# Reading the interface of a minibinder against a RelE/ParE family protein

The target is a RelE/ParE family plasmid stabilization system protein from Lactobacillaceae: MTSEKYQIRFKGAAKQDITSLYNYLKQQFGSQVAHQKVNDLQDSISKLSNLSGLGRDASELSEVLTGYHYLHLTKNTVFYQILSNESRVEILRIYSNRMDVLEHLLSDFTDYDHNE

The starting design is a 93-residue minibinder: SRPLTPEEEALADEAATIVALLVMAFLHELRRGEADVARATEDVRRAAASFSPGLRRFAAESARFGLEFAERQGHPSLRGVERFLREMIRVLE

Predicted starting complex, target first:
Amino acid sequence: MTSEKYQIRFKGAAKQDITSLYNYLKQQFGSQVAHQKVNDLQDSISKLSNLSGLGRDASELSEVLTGYHYLHLTKNTVFYQILSNESRVEILRIYSNRMDVLEHLLSDFTDYDHNE
Amino acid sequence: SRPLTPEEEALADEAATIVALLVMAFLHELRRGEADVARATEDVRRAAASFSPGLRRFAAESARFGLEFAERQGHPSLRGVERFLREMIRVLE
């Protein structure tokens, strides 16, 4: 398939998701475990630089999600976009499988005037 | 009530992801004033056509959990997604 190397870019929301995950893990298990788990997650995401199609095409679930992909990892789901013209993968969000993803989506929907 | 096996946990996690993405698509349409429960329900039917019985069961549980959460919020903006979640549960159960 592709042998092309893609740059990995974390969008602001994904950076915040990593910070929130780190803080949660630190509170539950301490700094050493939190660092190790976040590093493991980032290593898994880094595989997208060589294997940008590793995740699933979200348009398989709904054409509304055309252009988006998701990578389902053991404890997290990574939502990302492939920008082939720029050889870049943009990491949009990182959700914890153990967290209530639906609760986050529904709460976010009610928190703003939804102009975007 | 026994703990889930690792295989069952993986299915439950996968089911939760699928349900969340279907809801995300519907919420996107709601923001644009373009939501159509019937169209969104067809996405559910198409995805569910390939579900194993275990995946189907966990997906229904995830959808029911989301519906209960939305109902507890009671926010008028969530009425459309509540209708969608009820249809999803009906398809999956």

The binder's first helix lies across a largely hydrophobic surface. Target Leu61, Val64 and Leu65 form one side, target strand residues Tyr70, His72, Thr77 and Phe79 make the floor, and a target helix bearing Val101, Leu102, Leu105, Leu106 and Phe109 forms the other side. Binder helix 2 meets the first side, while helices 3 and 4 meet the second.

All structures and outcomes here are computed rather than measured, with each effect drawn from comparing predicted complexes. Each variant is made from the baseline, the best design so far, and judged against it. Substitutions are always in the binder.

## The strand floor and its surroundings

The first variant changes Asp13 to Asn and Arg39 to Val. Its predicted interface is about as good as the baseline's. On helix 1, Asn13 keeps the aspartate's contact with target Asn97 and adds a hydrogen bond to the backbone of target Thr74. On helix 2, Arg39 only grazes the target, so valine gives up little. Neither substitution is kept.

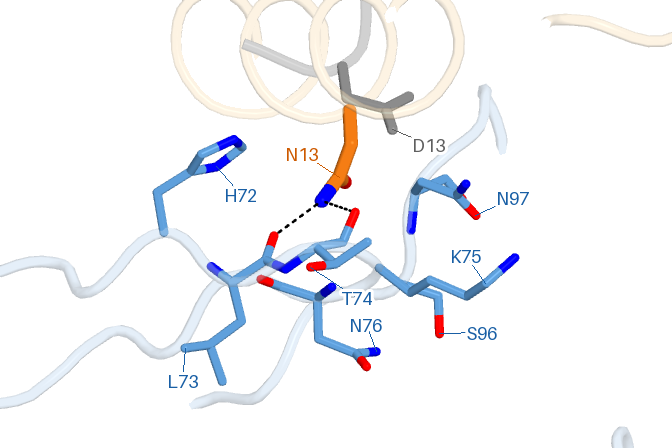
Asp13 to Asn, with the old side chain gray, the new one orange, and target residues including Thr74 and Asn97 blue. Here and below, any dashes link polar atoms that lie close in one sampled model; a bond that most other predictions lack is treated as absent in the text.

Changing Thr17 to Ser and Leu78 to Gly greatly weakens the modelled association. Serine retains threonine's hydrogen bond to target Thr77, but loses the bond to target His72 and the packing against target Tyr70. On helix 4, glycine gives up leucine's contact with target Thr110. Either loss could matter, as could glycine's tendency to destabilize helices.

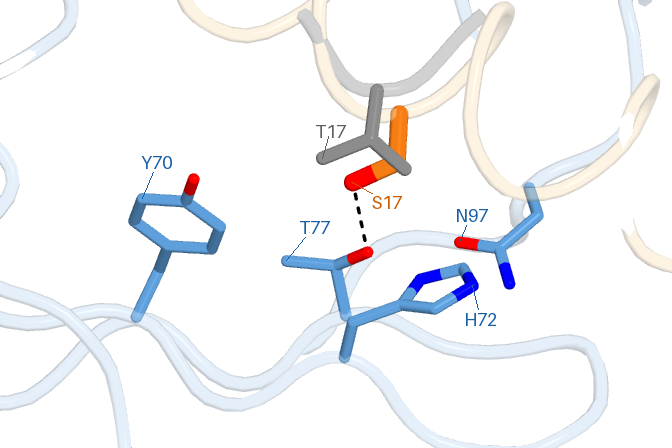
Thr17 to Ser beside target Tyr70, His72 and Thr77.

Together, Leu21 to Trp, Leu22 to Ile and Ala25 to Tyr are expected to impair binding severely. The original helix 1 residues cover target Leu61, Val64 and Leu65, with Leu21 also reaching target Tyr70 and Phe79. The variant cannot be placed reliably, so crowding by the new aromatic rings is only a plausible explanation.

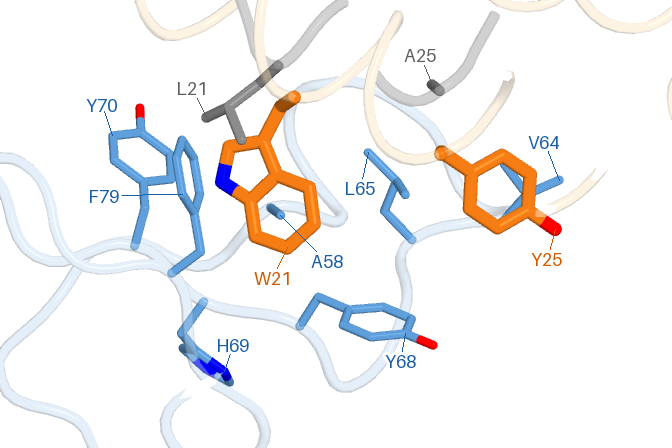
Leu21 to Trp and Ala25 to Tyr near target Val64, Leu65, Tyr70 and Phe79.

With Leu21 to Gln and Asp43 to His, the predicted interface is far worse than the baseline's. Leu21 occupies a hydrophobic patch, while Asp43 on helix 2 hydrogen bonds to target Ser62. Burying a polar amide may be costly, but the new arrangement is too uncertain to interpret.

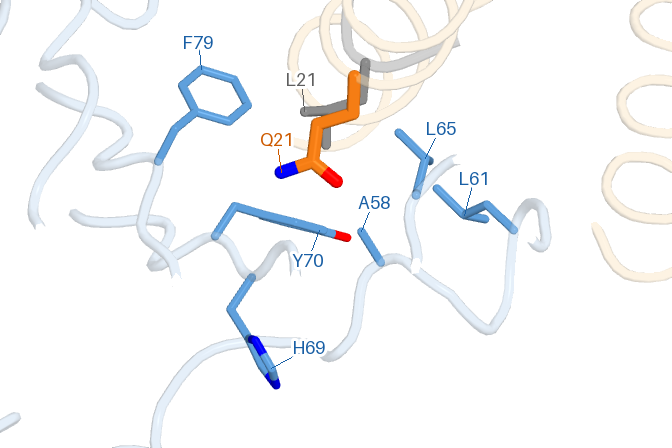
Leu21 to Gln among target Leu61, Leu65, Tyr70 and Phe79.

Pairing Leu21 to Trp with Ala25 to Met weakens the computed association. Tryptophan keeps target Leu65 and Phe79 but trades target Leu61 and Tyr70 for Tyr68 and Leu92. Methionine merely brushes the surface where alanine packs. The binder shifts and its Thr17 loses the bond to target Thr77, suggesting that the extra bulk fits only by displacing the helix.

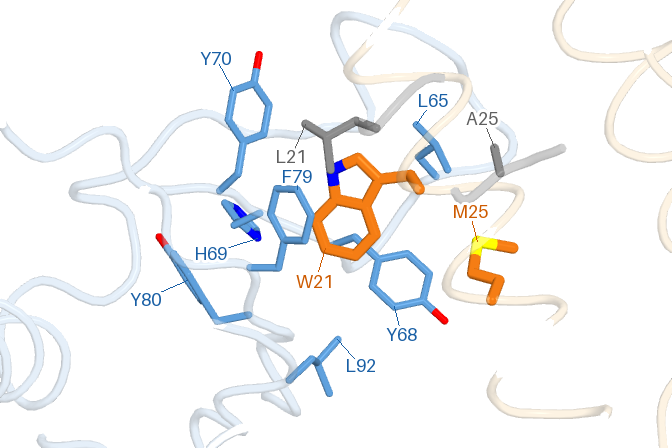
Leu21 to Trp and Ala25 to Met near target Leu65, Tyr68, Phe79 and Leu92.

Thr17 to Arg with Ala20 to Gln is predicted to impair binding greatly. In the baseline, these small residues sit against the target's strands and its Val101, respectively. Longer side chains may not fit, though no dependable structure emerges to show this.

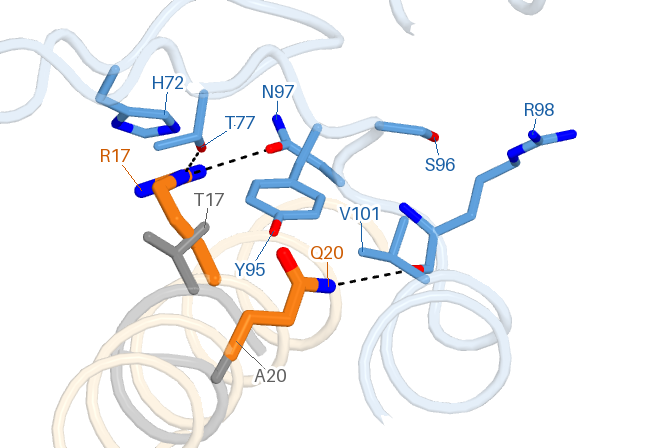
Thr17 to Arg and Ala20 to Gln near target His72, Thr77 and Val101.

## The two flanks

For Leu30 to Trp, Arg31 to Val and Ala70 to Tyr, the modelled interface is much poorer than the baseline's. Binder Leu30 and Arg31 both rest on target Phe109, and Ala70 on helix 3 just reaches target Leu106. The variant's placement is uncertain, so its contacts cannot explain the result.

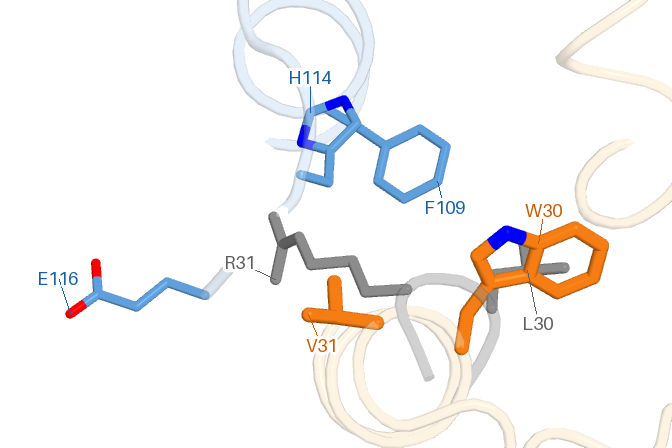
Arg31 to Val and Leu30 to Trp, laid onto the earlier design's pose, near target Phe109, His114 and Glu116.

Changing Ala47 to Val and Gln73 to Lys strengthens the predicted association. On helix 2, valine packs against target Leu61, which alanine hardly reaches. On helix 3, lysine meets target Thr110, whereas glutamine has no steady partner. Binder Ser77 also gains target Phe109, while binder Ile18 loses target Leu61. Slightly greater reach may fill gaps on both flanks, but the contributions cannot be separated. Both substitutions enter the baseline.

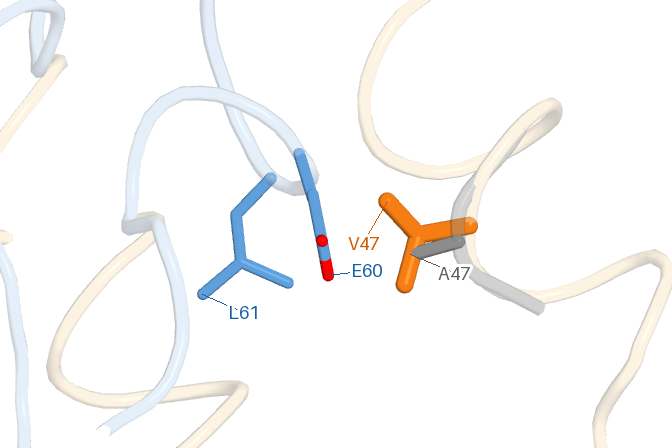
Ala47 to Val beside target Glu60 and Leu61.

Thr17 to Ser, Leu30 to Arg and Phe65 to Trp together are expected to impair binding. Serine again loses target Tyr70 and His72. Arg30 still touches target Phe109, while Trp65 on helix 3 keeps target Met99 but loses target Glu103. The recurring losses suggest that threonine's methyl group is useful, although serine is never tested alone.

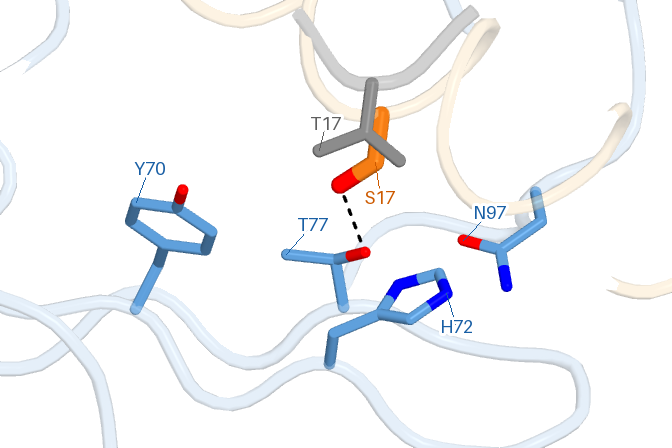
Thr17 to Ser with target Tyr70, His72, Thr77 and Asn97.

With His28 to Ile and Asp43 to Glu, the predicted interface roughly equals the baseline's. Isoleucine takes over histidine's contact with target Val64, and glutamate preserves the hydrogen bond and packing at target Ser62. The unchanged partners fit the outcome, and the baseline stands.

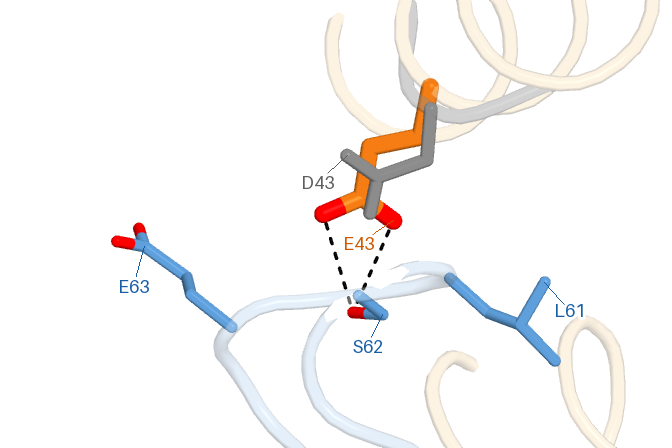
Asp43 to Glu beside target Leu61, Ser62 and Glu63.

Combining Glu9 to Arg, Thr17 to Arg and Val47 to Gln sharply weakens the modelled association. Position 9 has no steady partner before or after. Arg17 still bonds to target His72 but loses the packing on target Tyr70 and the bond to target Thr77. Gln47 keeps target Leu61 and bonds to the backbone of target Glu60. Binder Met24 and Ala25 lose target Leu105 and Val64, respectively, hinting that helix 1 sits less snugly.

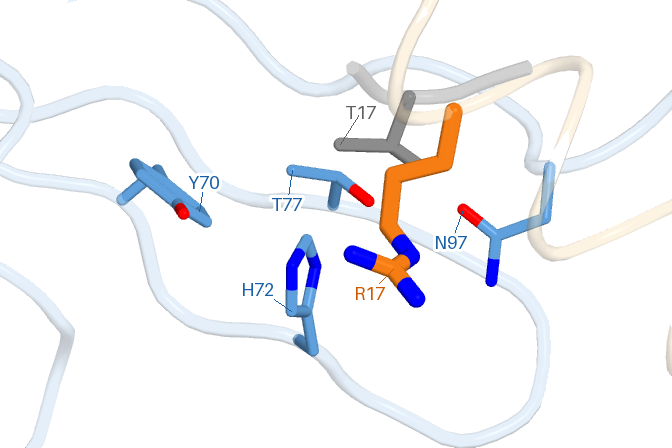
Thr17 to Arg near target Tyr70, His72 and Thr77.

Asp43 to Glu, Leu55 to Lys and Phe65 to His together are predicted to improve binding. Glu43 keeps target Ser62 and adds target Val64. On helix 3, position 55 stays out of contact, and His65 retains target Met99 but not Glu103.

More changes occur on helix 1. Binder Glu9 and Glu14 form salt bridges with target Arg98 and Arg56, respectively, and binder Ala12 packs against that same Arg98. Meanwhile, binder Thr17 loses its hydrogen bonds and Leu21 leaves target Leu61. The charge pairing may explain the gain, but no single substitution earns the credit, especially as Glu43 also appears in a neutral variant. All three join the baseline.

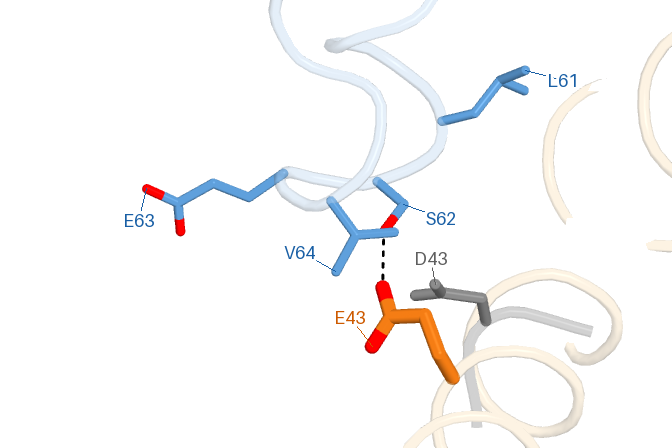
Asp43 to Glu alongside target Ser62 and Val64.

## Helix 1, from target Arg98 to Phe79

For Ala16 to Leu, Glu29 to Gln and Ser77 to Ala, the computed interface is worse than the baseline's. Position 16 switches from target Arg98 to Val101, and binder Glu9 and Ala12 also lose that arginine. Position 29 remains without a steady partner, and Ala77 keeps target Phe109. Leucine's bulk may therefore be disturbing the contacts around the arginine.

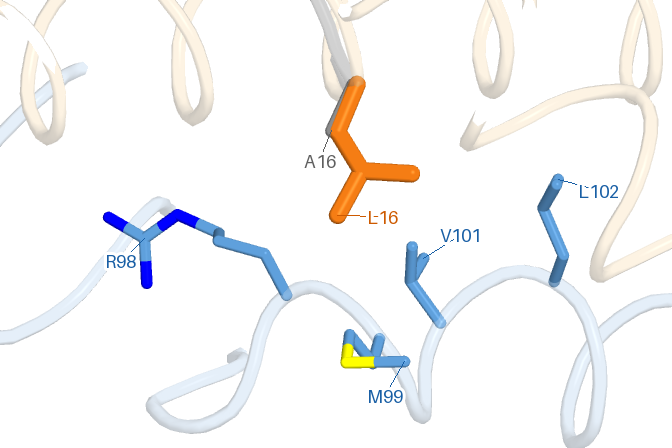
Ala16 to Leu near target Arg98, Val101 and Leu102.

Changing Ala10 to Arg, Ala16 to Leu and Met24 to Leu greatly weakens the predicted association. Neither residue at position 10 engages the target. Leu16 again moves to target Val101, while binder Glu9, Ala12 and Asp13 lose target Arg98. Leu24 keeps target Tyr68 but loses target Phe79 and Leu105, perhaps because a branched side chain cannot match methionine's flexible reach.

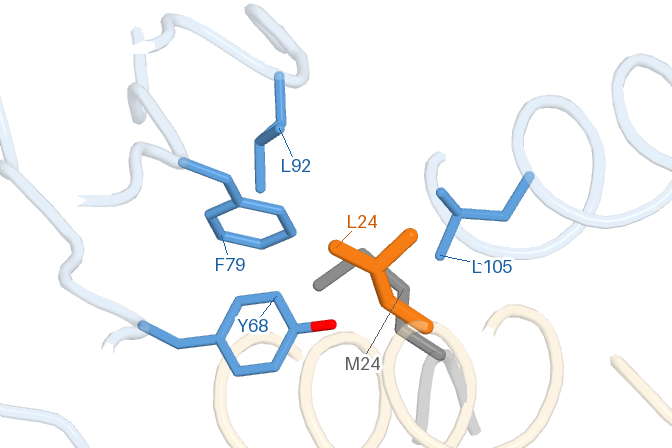
Met24 to Leu among target Tyr68, Phe79 and Leu105.

Asp13 to His, Met24 to Gln and Gly66 to Leu are expected to impair binding severely. Histidine exchanges the salt bridge to target Arg98 for packing and hydrogen bonds around target Asn76 and Thr77. Gln24 keeps target Phe79 and bonds to target Tyr95, but loses target Tyr68 and Leu105. On helix 3, Leu66 packs against target Leu102 and Leu106, which glycine only skims. The bridges from binder Glu9 and Glu14 also disappear, and the new contacts apparently do not compensate.

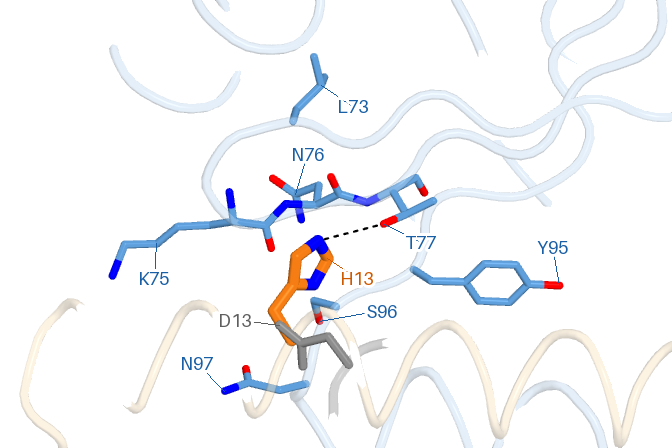
Asp13 to His near target Lys75, Asn76, Thr77 and Asn97.

With Met24 to Leu and Glu68 to Arg, the modelled interface falls below the baseline's. Leu24 keeps target Leu105 but trades target Tyr68 and Phe79 for Leu65. Binder Thr17 recovers its hydrogen bonds, while Glu9 and Glu14 lose their salt bridges. Position 68 on helix 3 has no steady contact either way, making leucine the likelier cause, though the charge reversal could act indirectly.

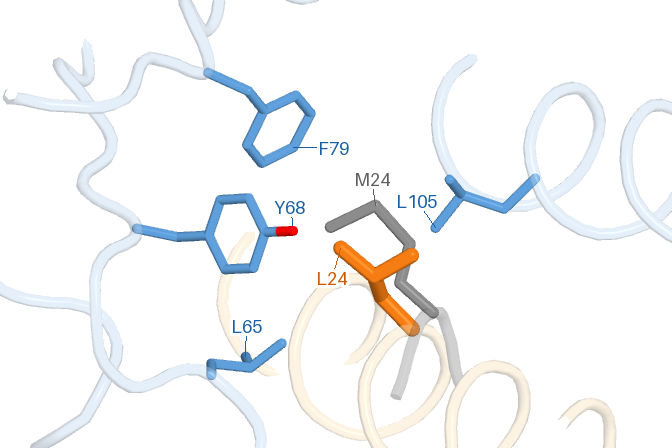
Met24 to Leu with target Leu65, Tyr68, Phe79 and Leu105.

## The arginine rim and the target helix

Together, Glu9 to Ile, Glu14 to Gly and Phe69 to Ala greatly weaken the computed association. Ile9 cannot form the salt bridge to target Arg98. Gly14 gives up the bridge to target Arg56 and hydrogen bonds to target Tyr70 and His72. On helix 3, Ala69 keeps target Glu103 but no longer reaches target Leu106. Charge pairing and hydrophobic cover are lost together, so their shares are unknown.

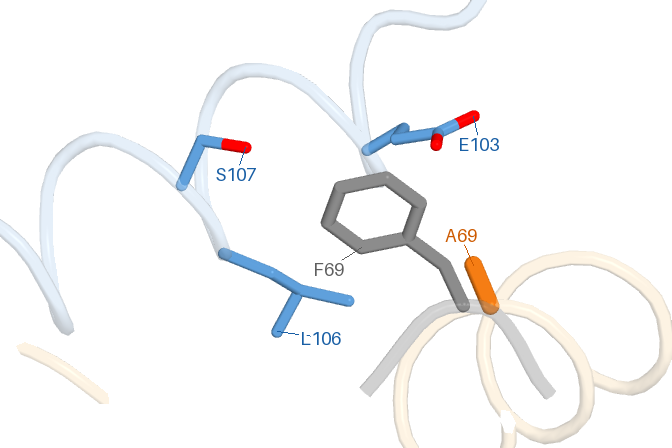
Phe69 to Ala beside target Glu103, Leu106 and Ser107.

Ala16 to Leu with Met24 to Leu is predicted to impair binding greatly. Leu16 keeps target Arg98 and adds target Val101 and Leu102, yet binder Glu9 loses its salt bridge and Leu24 loses target Phe79. Every Leu16 variant lacks that bridge, and every Leu24 variant lacks that ring contact, suggesting that extra packing nearby is a poor replacement for them.

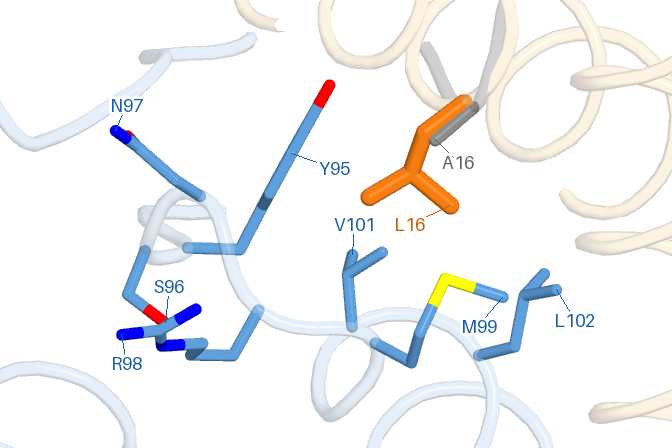
Ala16 to Leu with target Arg98, Met99, Val101 and Leu102.

## The whole interface

The best design carries Asp43 to Glu, Ala47 to Val, Leu55 to Lys, Phe65 to His and Gln73 to Lys. Its interface is modelled with confidence, and its predicted binding is far better than the starting design's.

Its sequence is: SRPLTPEEEALADEAATIVALLVMAFLHELRRGEADVARATEEVRRVAASFSPGKRRFAAESARHGLEFAERKGHPSLRGVERFLREMIRVLE

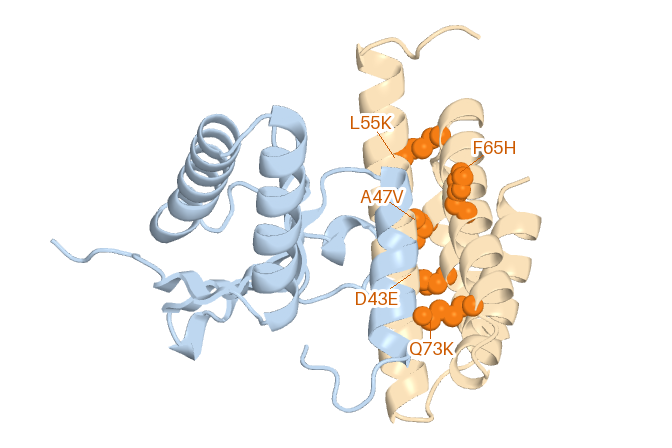
The final complex, with the target pale blue, the binder pale orange, and side chains that differ from the start as orange spheres.

The predictions favor a closely seated first helix with a hydrophobic middle. Binder Leu21 covers target Leu65, Tyr68, Tyr70 and Phe79, while flexible Met24 spans target Tyr68, Phe79 and Leu105. Small residues at binder positions 16 and 20, with threonine at 17, appear to suit the close approach. Acidic side chains are favored near the start of this helix, where Glu9 and Asp13 pair with target Arg98 and Glu14 pairs with target Arg56.

On one flank, the models favor an acidic hydrogen bond acceptor at binder position 43 for target Ser62. On the other, binder Val23, Leu27, Leu30, Phe69, Leu78 and Val81 supply hydrophobic cover for the target helix, with Lys73 reaching target Thr110 and Arg31 pairing with target Glu116.

The predictions argue against added bulk at binder positions 16, 20, 21 and 25, serine or arginine at 17, glutamine at 21 or 24, and leucine at 24. They also disfavor removing the salt-bridging acids or trimming Phe69 and Leu78. These lessons are inferred from combined substitutions, but both predicted gains come from changing the neighboring helices while leaving the sequence of helix 1 intact.